Substitutions in an antibody Fv against a DUF2188 domain protein

A leucine on a loop of the target lies where the antibody's heavy chain (HC) and light chain (LC) meet, offering a hydrophobic side chain for packing and a backbone for hydrogen bonding. The target is a DUF2188 domain-containing protein from the bacterial candidate phyla, and the site also takes in a neighbouring set of strands and a lysine-rich stretch near the C terminus. All structures and outcomes here are computed predictions, and measured binding could differ.

Target sequence: MKPLETEYKGWTIRVITRSTGRAWSALVEAWPPGKSGDKNAELVPYNTTSQNEKAAQEAGRMAAVRFIDAKTAGDEKPAKK

Starting Fv: VH: EVQLVQSGAELKKPGESLKISCKASGYSDDGFFIVWVRQMPGEGLEWMGSIHPLFEYTRYSLSFEGRVTFSVDKSTTTAYLQWSSLKVSDSAIYYCARLKIIDDKFQTLEPWGQGTLVTVSS VL: DIVMTQSPSSLSASVGDRVTITCRASQSIGNYLNWYQQKPGKAPKVLIYAADERPSGIPSRFSGSGSGSHFTLTISSLQPEDFATYYCQELIYSNRITFGQGTKVEIK

Structure prediction before any mutation:
């Protein structure tokens, strides 16, 4: 199983998938621009399962996109609704 | 619901090895990080590190890297904390906790195991 | 890298008092700040997450406020069961967790 590795807004995204037996889960890492290595990885909050590996991988990628958008918006706590 | 049950109290001598356990019970398809926390007598909470049972992904705090080992048994959903050679200064209560994700953004430690008292004395 | 400093380290108060505990982070952590309660001989329990969010089951007398580097936990009317130690905890970097040193609340 190969991790997805991609880029978004200069951040590096890595999505690792594993079967839970009945579903699929993902571990999602993101590196700020210019950072690398395990100690510089930020873990993207993600604990949703998906029915297949491709779906888990895409859900993980989208979680990273949302995480990066929140980090790059300049305000760490947007107004709550 | 998820519960964390830790192994019983330990009375050990300096130089002995020890492996204590944290078993997750209750159904969970989504996996989660298990966090280890030390509390020395009369002291506050110290994060030791984290492990994800499904991915076997580990992170150690700088204070504990090289001093302890985390491991898992995925088949039993059990995390382990291990010392190769105990010191008197390892006497403490050791907690495990689930790193719970809320709204795909916030993270809390909930639930906690009941704690394992480790006493190291000659 | 982040140091979390609580004040006071301990306090004594009477039932019914308003109690305020502060937590300062050595750098901005946004609202990625939790509060935990630990009663003697028990594991900690989450009281507040995201600086000001109260989980289901937590009494409304507990409230949190603040953002950035300065945070408060308030108990509006102290009850006998609130005798405990309170910890703030940051989690802005999910590969690192830091607790404050704790605030022990004693009932007079």
């Amino acid at each position: 199983m190969k991790p997805l590795e991609t880029e978004y807004k200069g951040w590096t995204i890595r999505v690792i998938t594993r079967s839970t037996g009945r579903a699929w889960s993902a571990l999602v890492e993101a590196w700020p621009p210019g950072k690398s290595g395990d100690k510089n990885a930020e873990l993207v909050p993600y604990n949703t399962t998906s029915q297949n590996e491709k779906a888990a991988q895409e859900a993980g990628r989208m979680a990273a996109v949302r995480f990066i958008d929140a980090k790059t918006a300049g305000d760490e706590k947007p107004a709550k609704k | 619901e998820v519960q964390l049950v830790q192994s019983g109290a330990e009375l050990k001598k300096p130089g002995e090895s020890l492996k204590i356990s944290c078993k997750a019970s209750g159904y969970s398809d989504d996996g989660f990080f298990i966090v280890w926390v030390r509390q020395m007598p009369g002291e506050g909470l110290e994060w030791m590190g984290s492990i994800h049972p499904l991915f076997e992904y580990t992170r150690y705090s700088l204070s504990f890297e090289g001093r302890v080992t985390f491991s898992v048994d995925k088949s039993t959903t059990t995390a382990y904390l291990q010392w190769s050679s105990l010191k008197v200064s390892d006497s403490a209560i050791y907690y495990c906790a689930r790193l719970k994700i809320i709204d795909d953004k916030f993270q809390t430690l909930e639930p906690w195991g009941q704690g394992t008292l480790v006493t190291v004395s000659s | 890298d982040i140091v979390m400093t609580q004040s006071p380290s301990s306090l004594s108060a009477s039932v019914g008092d308003r109690v305020t505990i502060t937590c300062r982070a050595s750098q901005s952590i946004g609202n990625y700040l939790n509060w935990y309660q630990q009663k003697p001989g028990k594991a900690p329990k989450v009281l507040i997450y995201a600086a000001d969010e109260r989980p289901s089951g937590i009494p409304s007398r507990f409230s949190g406020s603040g953002s950035g580097s300065h945070f408060t936990l308030t108990i509006s009317s102290l009850q006998p069961e609130d005798f405990a130690t309170y910890y703030c905890q940051e989690l802005i970097y999910s590969n690192r967790i830091t607790f404050g040193q704790g605030t022990k609340v004693e009932i007079k």

Numbering runs sequentially along each chain and follows no antibody scheme. Antibody residues carry HC or LC, and unprefixed residues belong to the target. Each step is made on, and compared with, the baseline, meaning the best design so far.

The first step combines HC Leu54His with LC Asn31His and is predicted to weaken binding. In CDR-H2, the leucine rests against Arg18, whereas the histidine lies against Thr20. In CDR-L1, the other histidine keeps the asparagine's contact with Lys77, touches Glu76 and hydrogen bonds to the Asp75 backbone. LC Glu53 also gains a salt bridge to Lys77, while HC Arg59 stops packing against Asp38. The HC losses may outweigh the LC gains, but the two substitutions cannot be judged separately. Neither is kept.

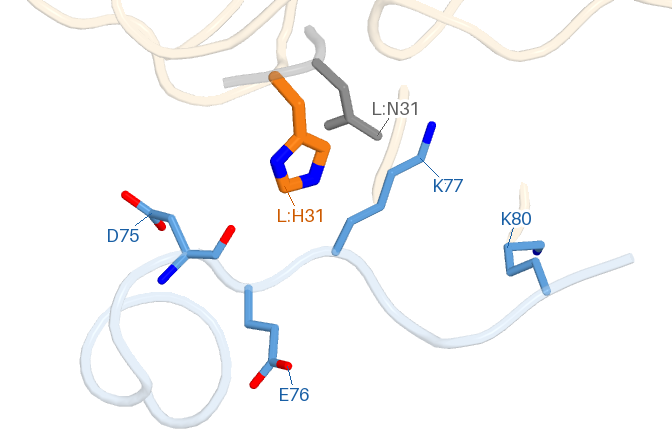
LC Asn31His near target Asp75, Glu76 and Lys77, with the old side chain in gray, the new one in orange and target residues in blue. In every panel, a dashed line is a polar contact in that particular model; a bond that most other predictions lack is treated as absent in the text.

With HC Phe55Tyr, the modelled interaction gets weaker. This CDR-H2 phenylalanine lies across two target strands, covering Ile16 to Arg18 and Ser25 to Leu27. Tyrosine retains most of that packing and adds hydrogen bonds to Ser25 and the backbone of Ala26 and Leu27. A hydroxyl must shed water to enter an interface, and these new bonds may not repay that cost. The starting design remains the baseline.

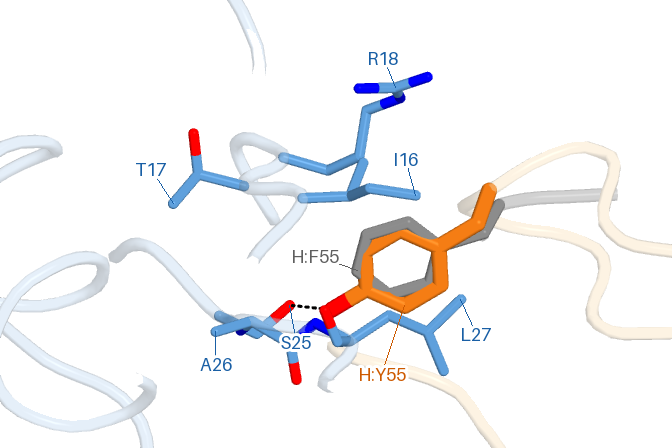
HC Phe55Tyr with target Ile16 to Arg18 and Ser25 to Leu27.

LC Gly30Lys together with LC Ile92Phe is predicted to strengthen binding. The CDR-L1 glycine has no lasting contact, but lysine reaches the backbone of Ala70 and Lys71 and hydrogen bonds to both. These residues lie near the end of a helix, where exposed carbonyl oxygens can suit an ammonium group. In CDR-L3, isoleucine only grazes Lys71, while phenylalanine packs against it and forms a hydrogen bond to it through its own backbone. Either substitution could supply the gain, and both enter the baseline.

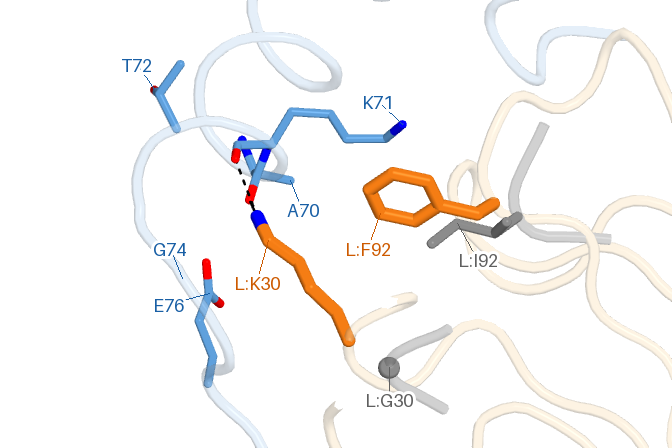
LC Gly30Lys and LC Ile92Phe with target Ala70, Lys71 and Thr72.

Pairing HC Leu54Ile with HC Ile101Thr gives a design that is inferior by the score. At HC position 54, isoleucine meets Arg18 as leucine does. In CDR-H3, HC Ile101 spans Pro45, Tyr46 and Asn47, and the smaller, more polar threonine loses Tyr46. Reduced hydrophobic cover of this loop is a plausible cause, although the altered branching at HC position 54 could contribute. Both are dropped.

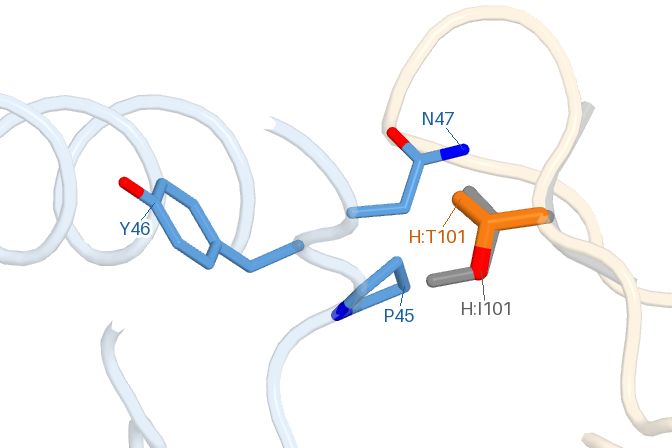
HC Ile101Thr beside target Pro45, Tyr46 and Asn47.

HC Asp30Asn with LC Tyr32His leaves predicted binding about the same. The CDR-H1 aspartate skims Asn47 and Thr49, whereas asparagine bonds to the Asn47 backbone and settles against Thr49. In CDR-L1, histidine gives up the tyrosine's faint contact with Ala70 and Lys71. A small gain and a small loss may cancel, or neither may matter much. The baseline stands.

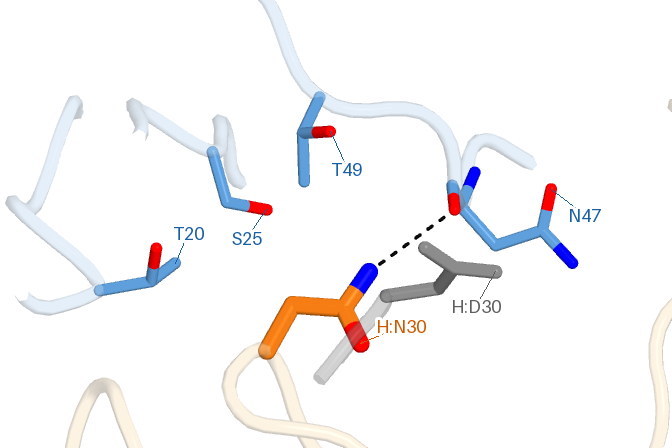
HC Asp30Asn near target Ser25, Asn47 and Thr49.

The next step introduces LC Tyr32Leu and LC Ser94Ile, and predicted binding is weaker. The leucine, like histidine before it, makes no steady contact. LC Ser94 in CDR-L3 touches Leu43, the loop leucine between the two chains, and hydrogen bonds to its backbone. Isoleucine keeps only the packing, and HC Arg59 also loses its bond to the Asp38 backbone. A bulky nonpolar group may be a poor neighbour for the Leu43 backbone, though the pair does not isolate this effect. Neither substitution is retained.

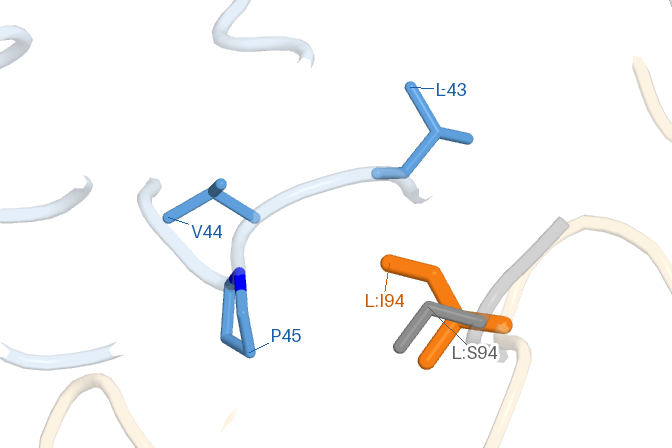
LC Ser94Ile with target Leu43, Val44 and Pro45.

LC Ser94Gly, made alone, is superior by the score. Glycine gives up the serine's hydrogen bond and hardly touches Leu43, but the adjacent LC Tyr93 now forms a backbone-to-backbone hydrogen bond with that residue. Having no side chain, glycine probably gives the loop the room or flexibility to make this pairing. A substitution can therefore help through what it allows a neighbour to do. LC Gly94 joins the baseline.

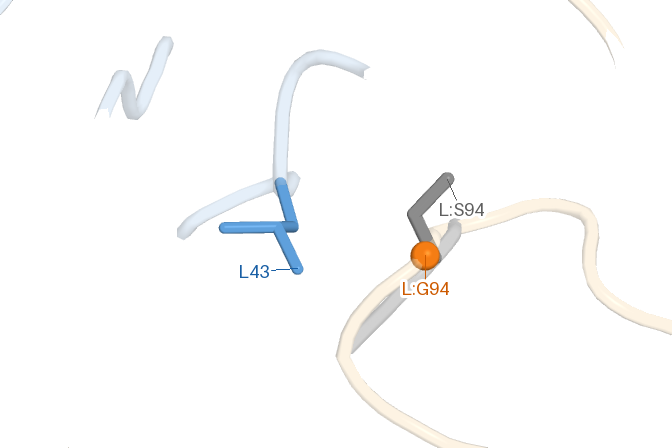
LC Ser94Gly beside target Leu43.

When HC Phe55Ala and LC Phe92Ala are made together, the modelled interaction gets far weaker. In the baseline, one ring covers the target strands and the other lies against Lys71. The variant cannot be placed reliably on the target, so its contacts are unknown. Cutting both rings back to methyl groups presumably removes too much packing surface, with the share of each unresolved. Both phenylalanines stay.

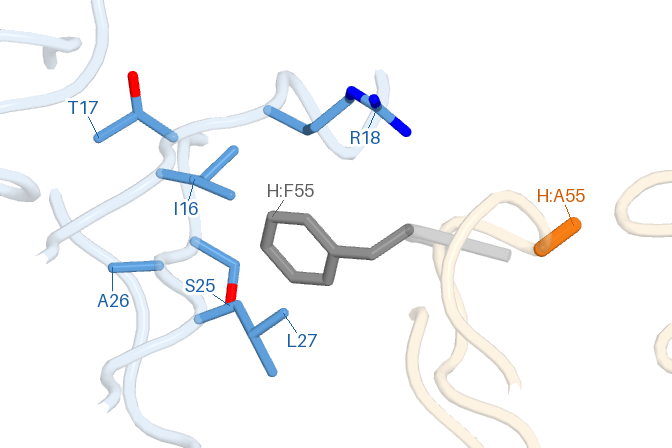
HC Phe55Ala, laid onto the baseline's pose, with target Ile16 to Arg18 and Ser25 to Leu27.

HC Glu56Trp plus LC Gly94Val is predicted to weaken binding greatly. The CDR-H2 glutamate has no stable contact, and tryptophan merely brushes Arg18. Valine packs against Leu43 more than glycine does, but the backbone bond from LC Tyr93 to Leu43 disappears. This fits the idea that a branched side chain obstructs the pairing, although the tryptophan may carry its own cost. The pair is discarded.

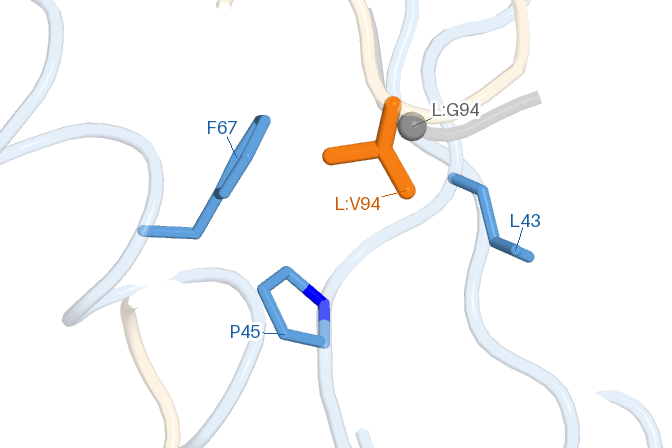
LC Gly94Val with target Leu43, Pro45 and Phe67.

LC Asn95Arg is about level with the baseline by the score. This CDR-L3 asparagine bonds to the Ala41 backbone and touches Leu43, while arginine lies along Asn40 and Glu42. The backbone bond to Leu43 passes from LC Tyr93 to LC Gly94, and HC Arg59 trades its salt bridge with Glu29 for contacts with Ala41 and Leu43. One network seems to replace another of similar worth, and the asparagine stays.

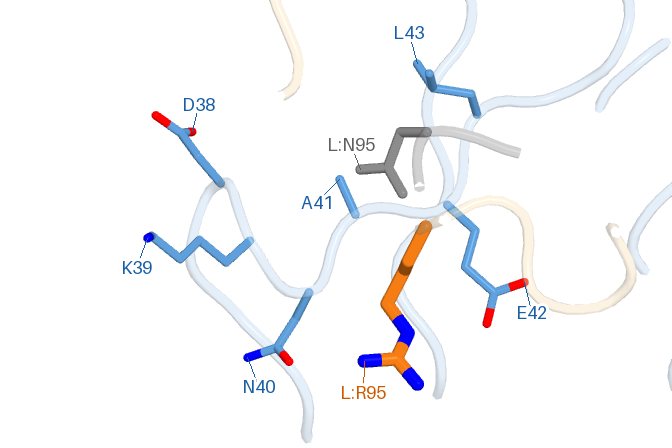
LC Asn95Arg along target Asp38 to Leu43.

Combining HC Asp30Asn and HC Phe55Tyr makes no clear difference to predicted binding. Asparagine turns the aspartate's glancing contacts into a hydrogen bond with Asn47 and packing against Thr49. Tyrosine again bonds to Ser25 and the backbone of Ala26 and Leu27, but loses the phenylalanine's contact with Thr17 and its backbone bond to Arg18. Since tyrosine alone is unfavourable in the starting design, the asparagine may be compensating, though the baseline has also changed since then. Neither is adopted.

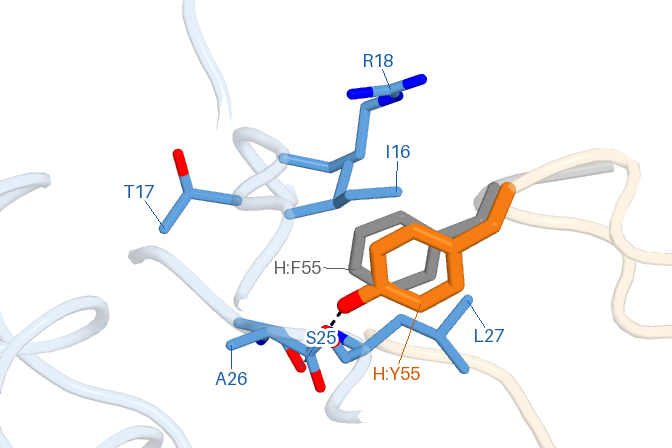
HC Phe55Tyr among target Thr17, Arg18, Ser25, Ala26 and Leu27.

With HC Gly31Asn and HC Phe32His, the modelled interaction gets stronger. Before the change, these CDR-H1 positions offer only a slight touch between the glycine and Asn47. The new asparagine packs against Asn47 and hydrogen bonds to its backbone and to Ser25, while the histidine adds its own bond to Asn47. Polar side chains appear to suit this polar patch, and here they displace no established target contact. Both are carried into the baseline.

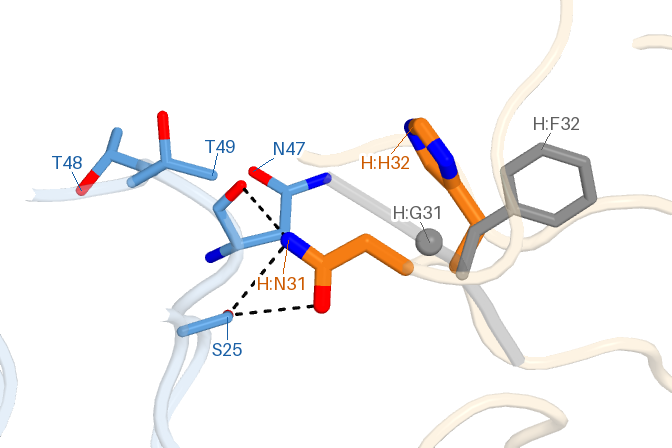
HC Gly31Asn and HC Phe32His with target Ser25, Asn47, Thr48 and Thr49.

HC Phe55Trp with LC Arg96Tyr is far inferior by the score. Tryptophan covers much the same strand surface as phenylalanine, but HC Phe33 loses its packing against Leu27. At LC position 96 in CDR-L3, both residues only graze Lys39. The larger ring may disturb the packing around it, and removing the arginine's charge may also matter, but the contacts do not fully explain so large a drop. The baseline is unchanged.

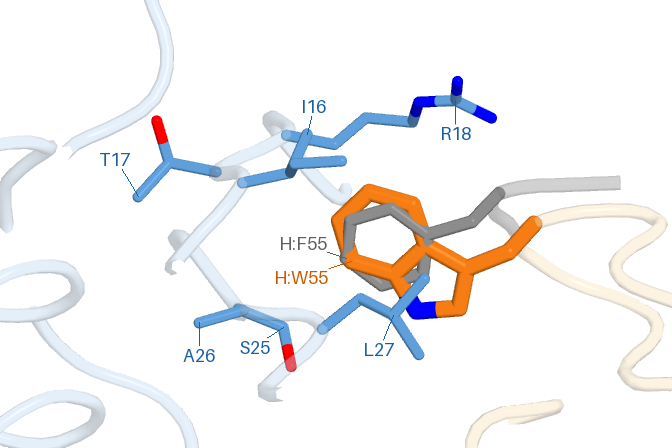
HC Phe55Trp with target Ile16 to Arg18 and Ser25 to Leu27.

After LC Tyr93Arg, predicted binding is essentially unchanged. Both residues lie against Glu42 and make the backbone bond to Leu43, and the arginine forms no salt bridge with the glutamate. Elsewhere, HC Lys74 comes close to the similarly charged Arg18. LC position 93 seems to work mainly through its backbone, which either residue can supply. Tyrosine is retained.

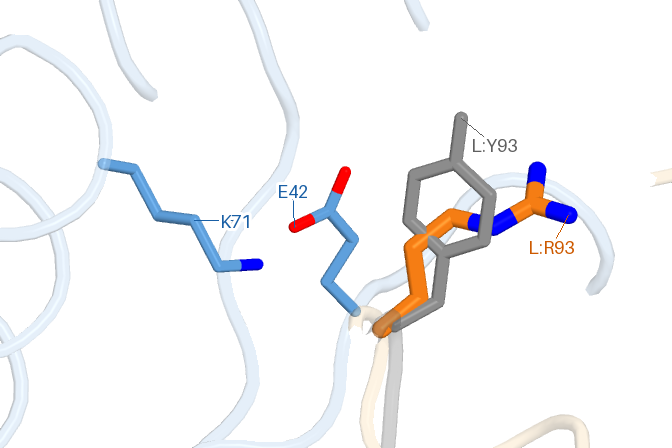
LC Tyr93Arg near target Glu42 and Lys71.

HC Phe55Met and HC Gln107Arg together leave the modelled interaction about as strong as before. Methionine covers Arg18 and Ser25 to Leu27 but not Ile16 or Thr17, and both HC Tyr57 and HC Arg59 let go of Glu29. In CDR-H3, arginine keeps the glutamine's contact with Pro45 and adds a bond to the Leu43 backbone. A flexible hydrophobic chain may partly stand in for the ring, with the arginine perhaps offsetting the losses. Neither is carried forward.

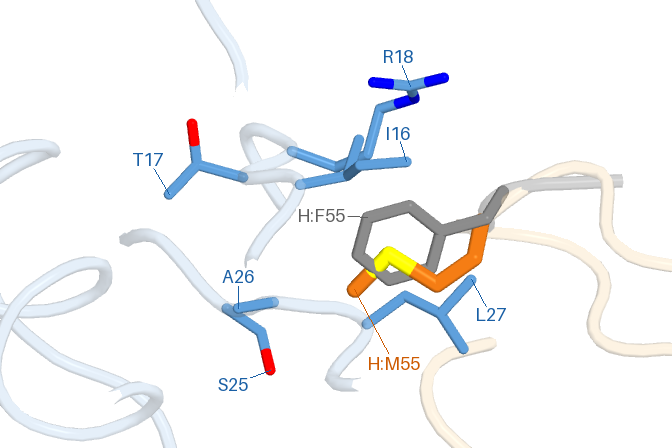
HC Phe55Met with target Ile16 to Arg18 and Ser25 to Leu27.

For LC Lys30Tyr with LC Gly94Ile, predicted binding is much weaker. Tyrosine rests against Glu76 and abandons the lysine's bonds to the backbone of Ala70 and Lys71. Isoleucine gains packing with Leu43 and Pro45, but as with valine, the backbone bond between LC Tyr93 and Leu43 is lost. The added bulk apparently cannot replace these hydrogen bonds, and both substitutions are set aside.

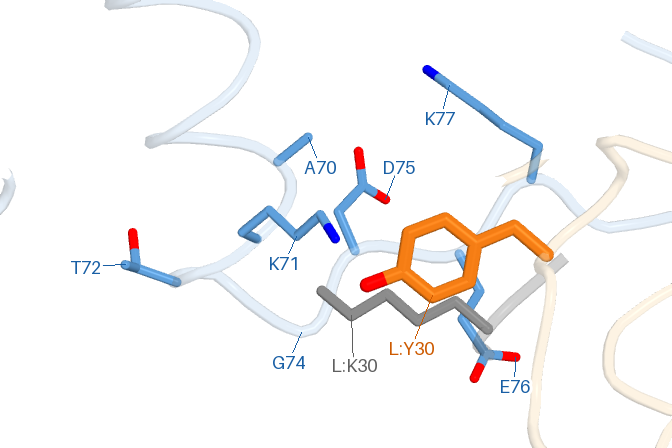
LC Lys30Tyr near target Ala70, Lys71 and Glu76.

HC Tyr57Pro with LC Phe92Tyr is predicted to weaken binding. HC Tyr57 in CDR-H2 packs against Leu27, Glu29 and Leu43 and hydrogen bonds to Glu29, while proline reaches only Leu27. Nearby, HC Leu54 loses Thr20 and HC Arg59 loses its bond to the Asp38 backbone. Because LC Tyr92 keeps the phenylalanine's contacts with Lys71, the proline is the likelier cause, though it is not tested alone. Neither is kept.

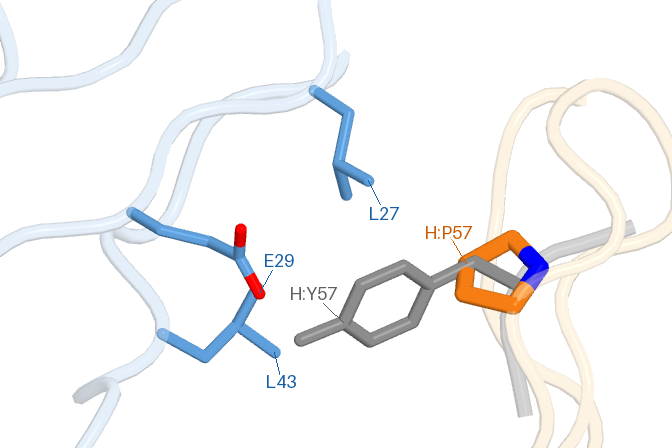
HC Tyr57Pro with target Leu27, Glu29 and Leu43.

The best design overall carries HC Gly31Asn, HC Phe32His, LC Gly30Lys, LC Ile92Phe and LC Ser94Gly. It is far superior to the starting Fv by the score, and its interface is predicted with confidence.

Final Fv: VH: EVQLVQSGAELKKPGESLKISCKASGYSDDNHFIVWVRQMPGEGLEWMGSIHPLFEYTRYSLSFEGRVTFSVDKSTTTAYLQWSSLKVSDSAIYYCARLKIIDDKFQTLEPWGQGTLVTVSS VL: DIVMTQSPSSLSASVGDRVTITCRASQSIKNYLNWYQQKPGKAPKVLIYAADERPSGIPSRFSGSGSGSHFTLTISSLQPEDFATYYCQELFYGNRITFGQGTKVEIK

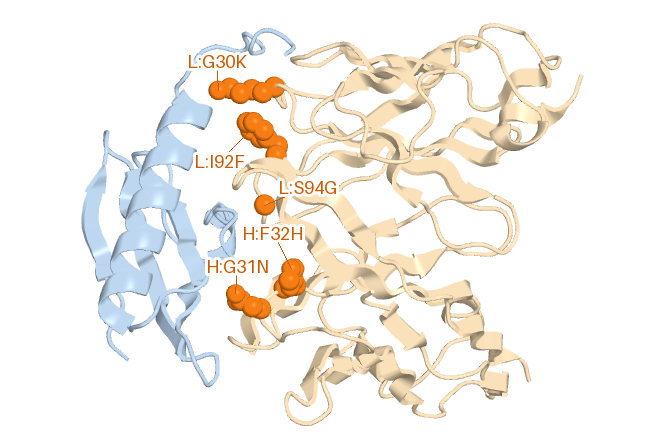
The whole final complex, with the target in pale blue, the antibody in pale orange and the side chains that differ from the start as orange spheres.

Against the target strands, the predictions favor hydrophobic packing. Phenylalanine is the preferred residue at HC position 55, with methionine tolerated in one pairing. HC Leu54 covers Arg18, HC Phe33 and HC Tyr57 bridge Leu27 and Leu43, and HC Tyr57 and HC Arg59 provide polar partners for Glu29. Along Pro45 to Asn47, the favored arrangement is a nonpolar isoleucine at HC position 101, with hydrogen-bonding side chains at HC positions 31 and 32 engaging Ser25 and Asn47.

On the light chain, the predictions favor a long hydrogen bond donor such as lysine at position 30 and an aromatic ring at position 92, both meeting target Lys71. They also favor glycine at position 94, which appears to let the preceding residue pair with the Leu43 backbone. They argue against tyrosine as a lone change at HC position 55. On the less certain evidence of paired substitutions, they also argue against valine or isoleucine at LC position 94, alanine or tryptophan at HC position 55, and proline at HC position 57. Added contacts are most promising at positions that touch little of the target, provided the existing packing and backbone hydrogen bonds survive.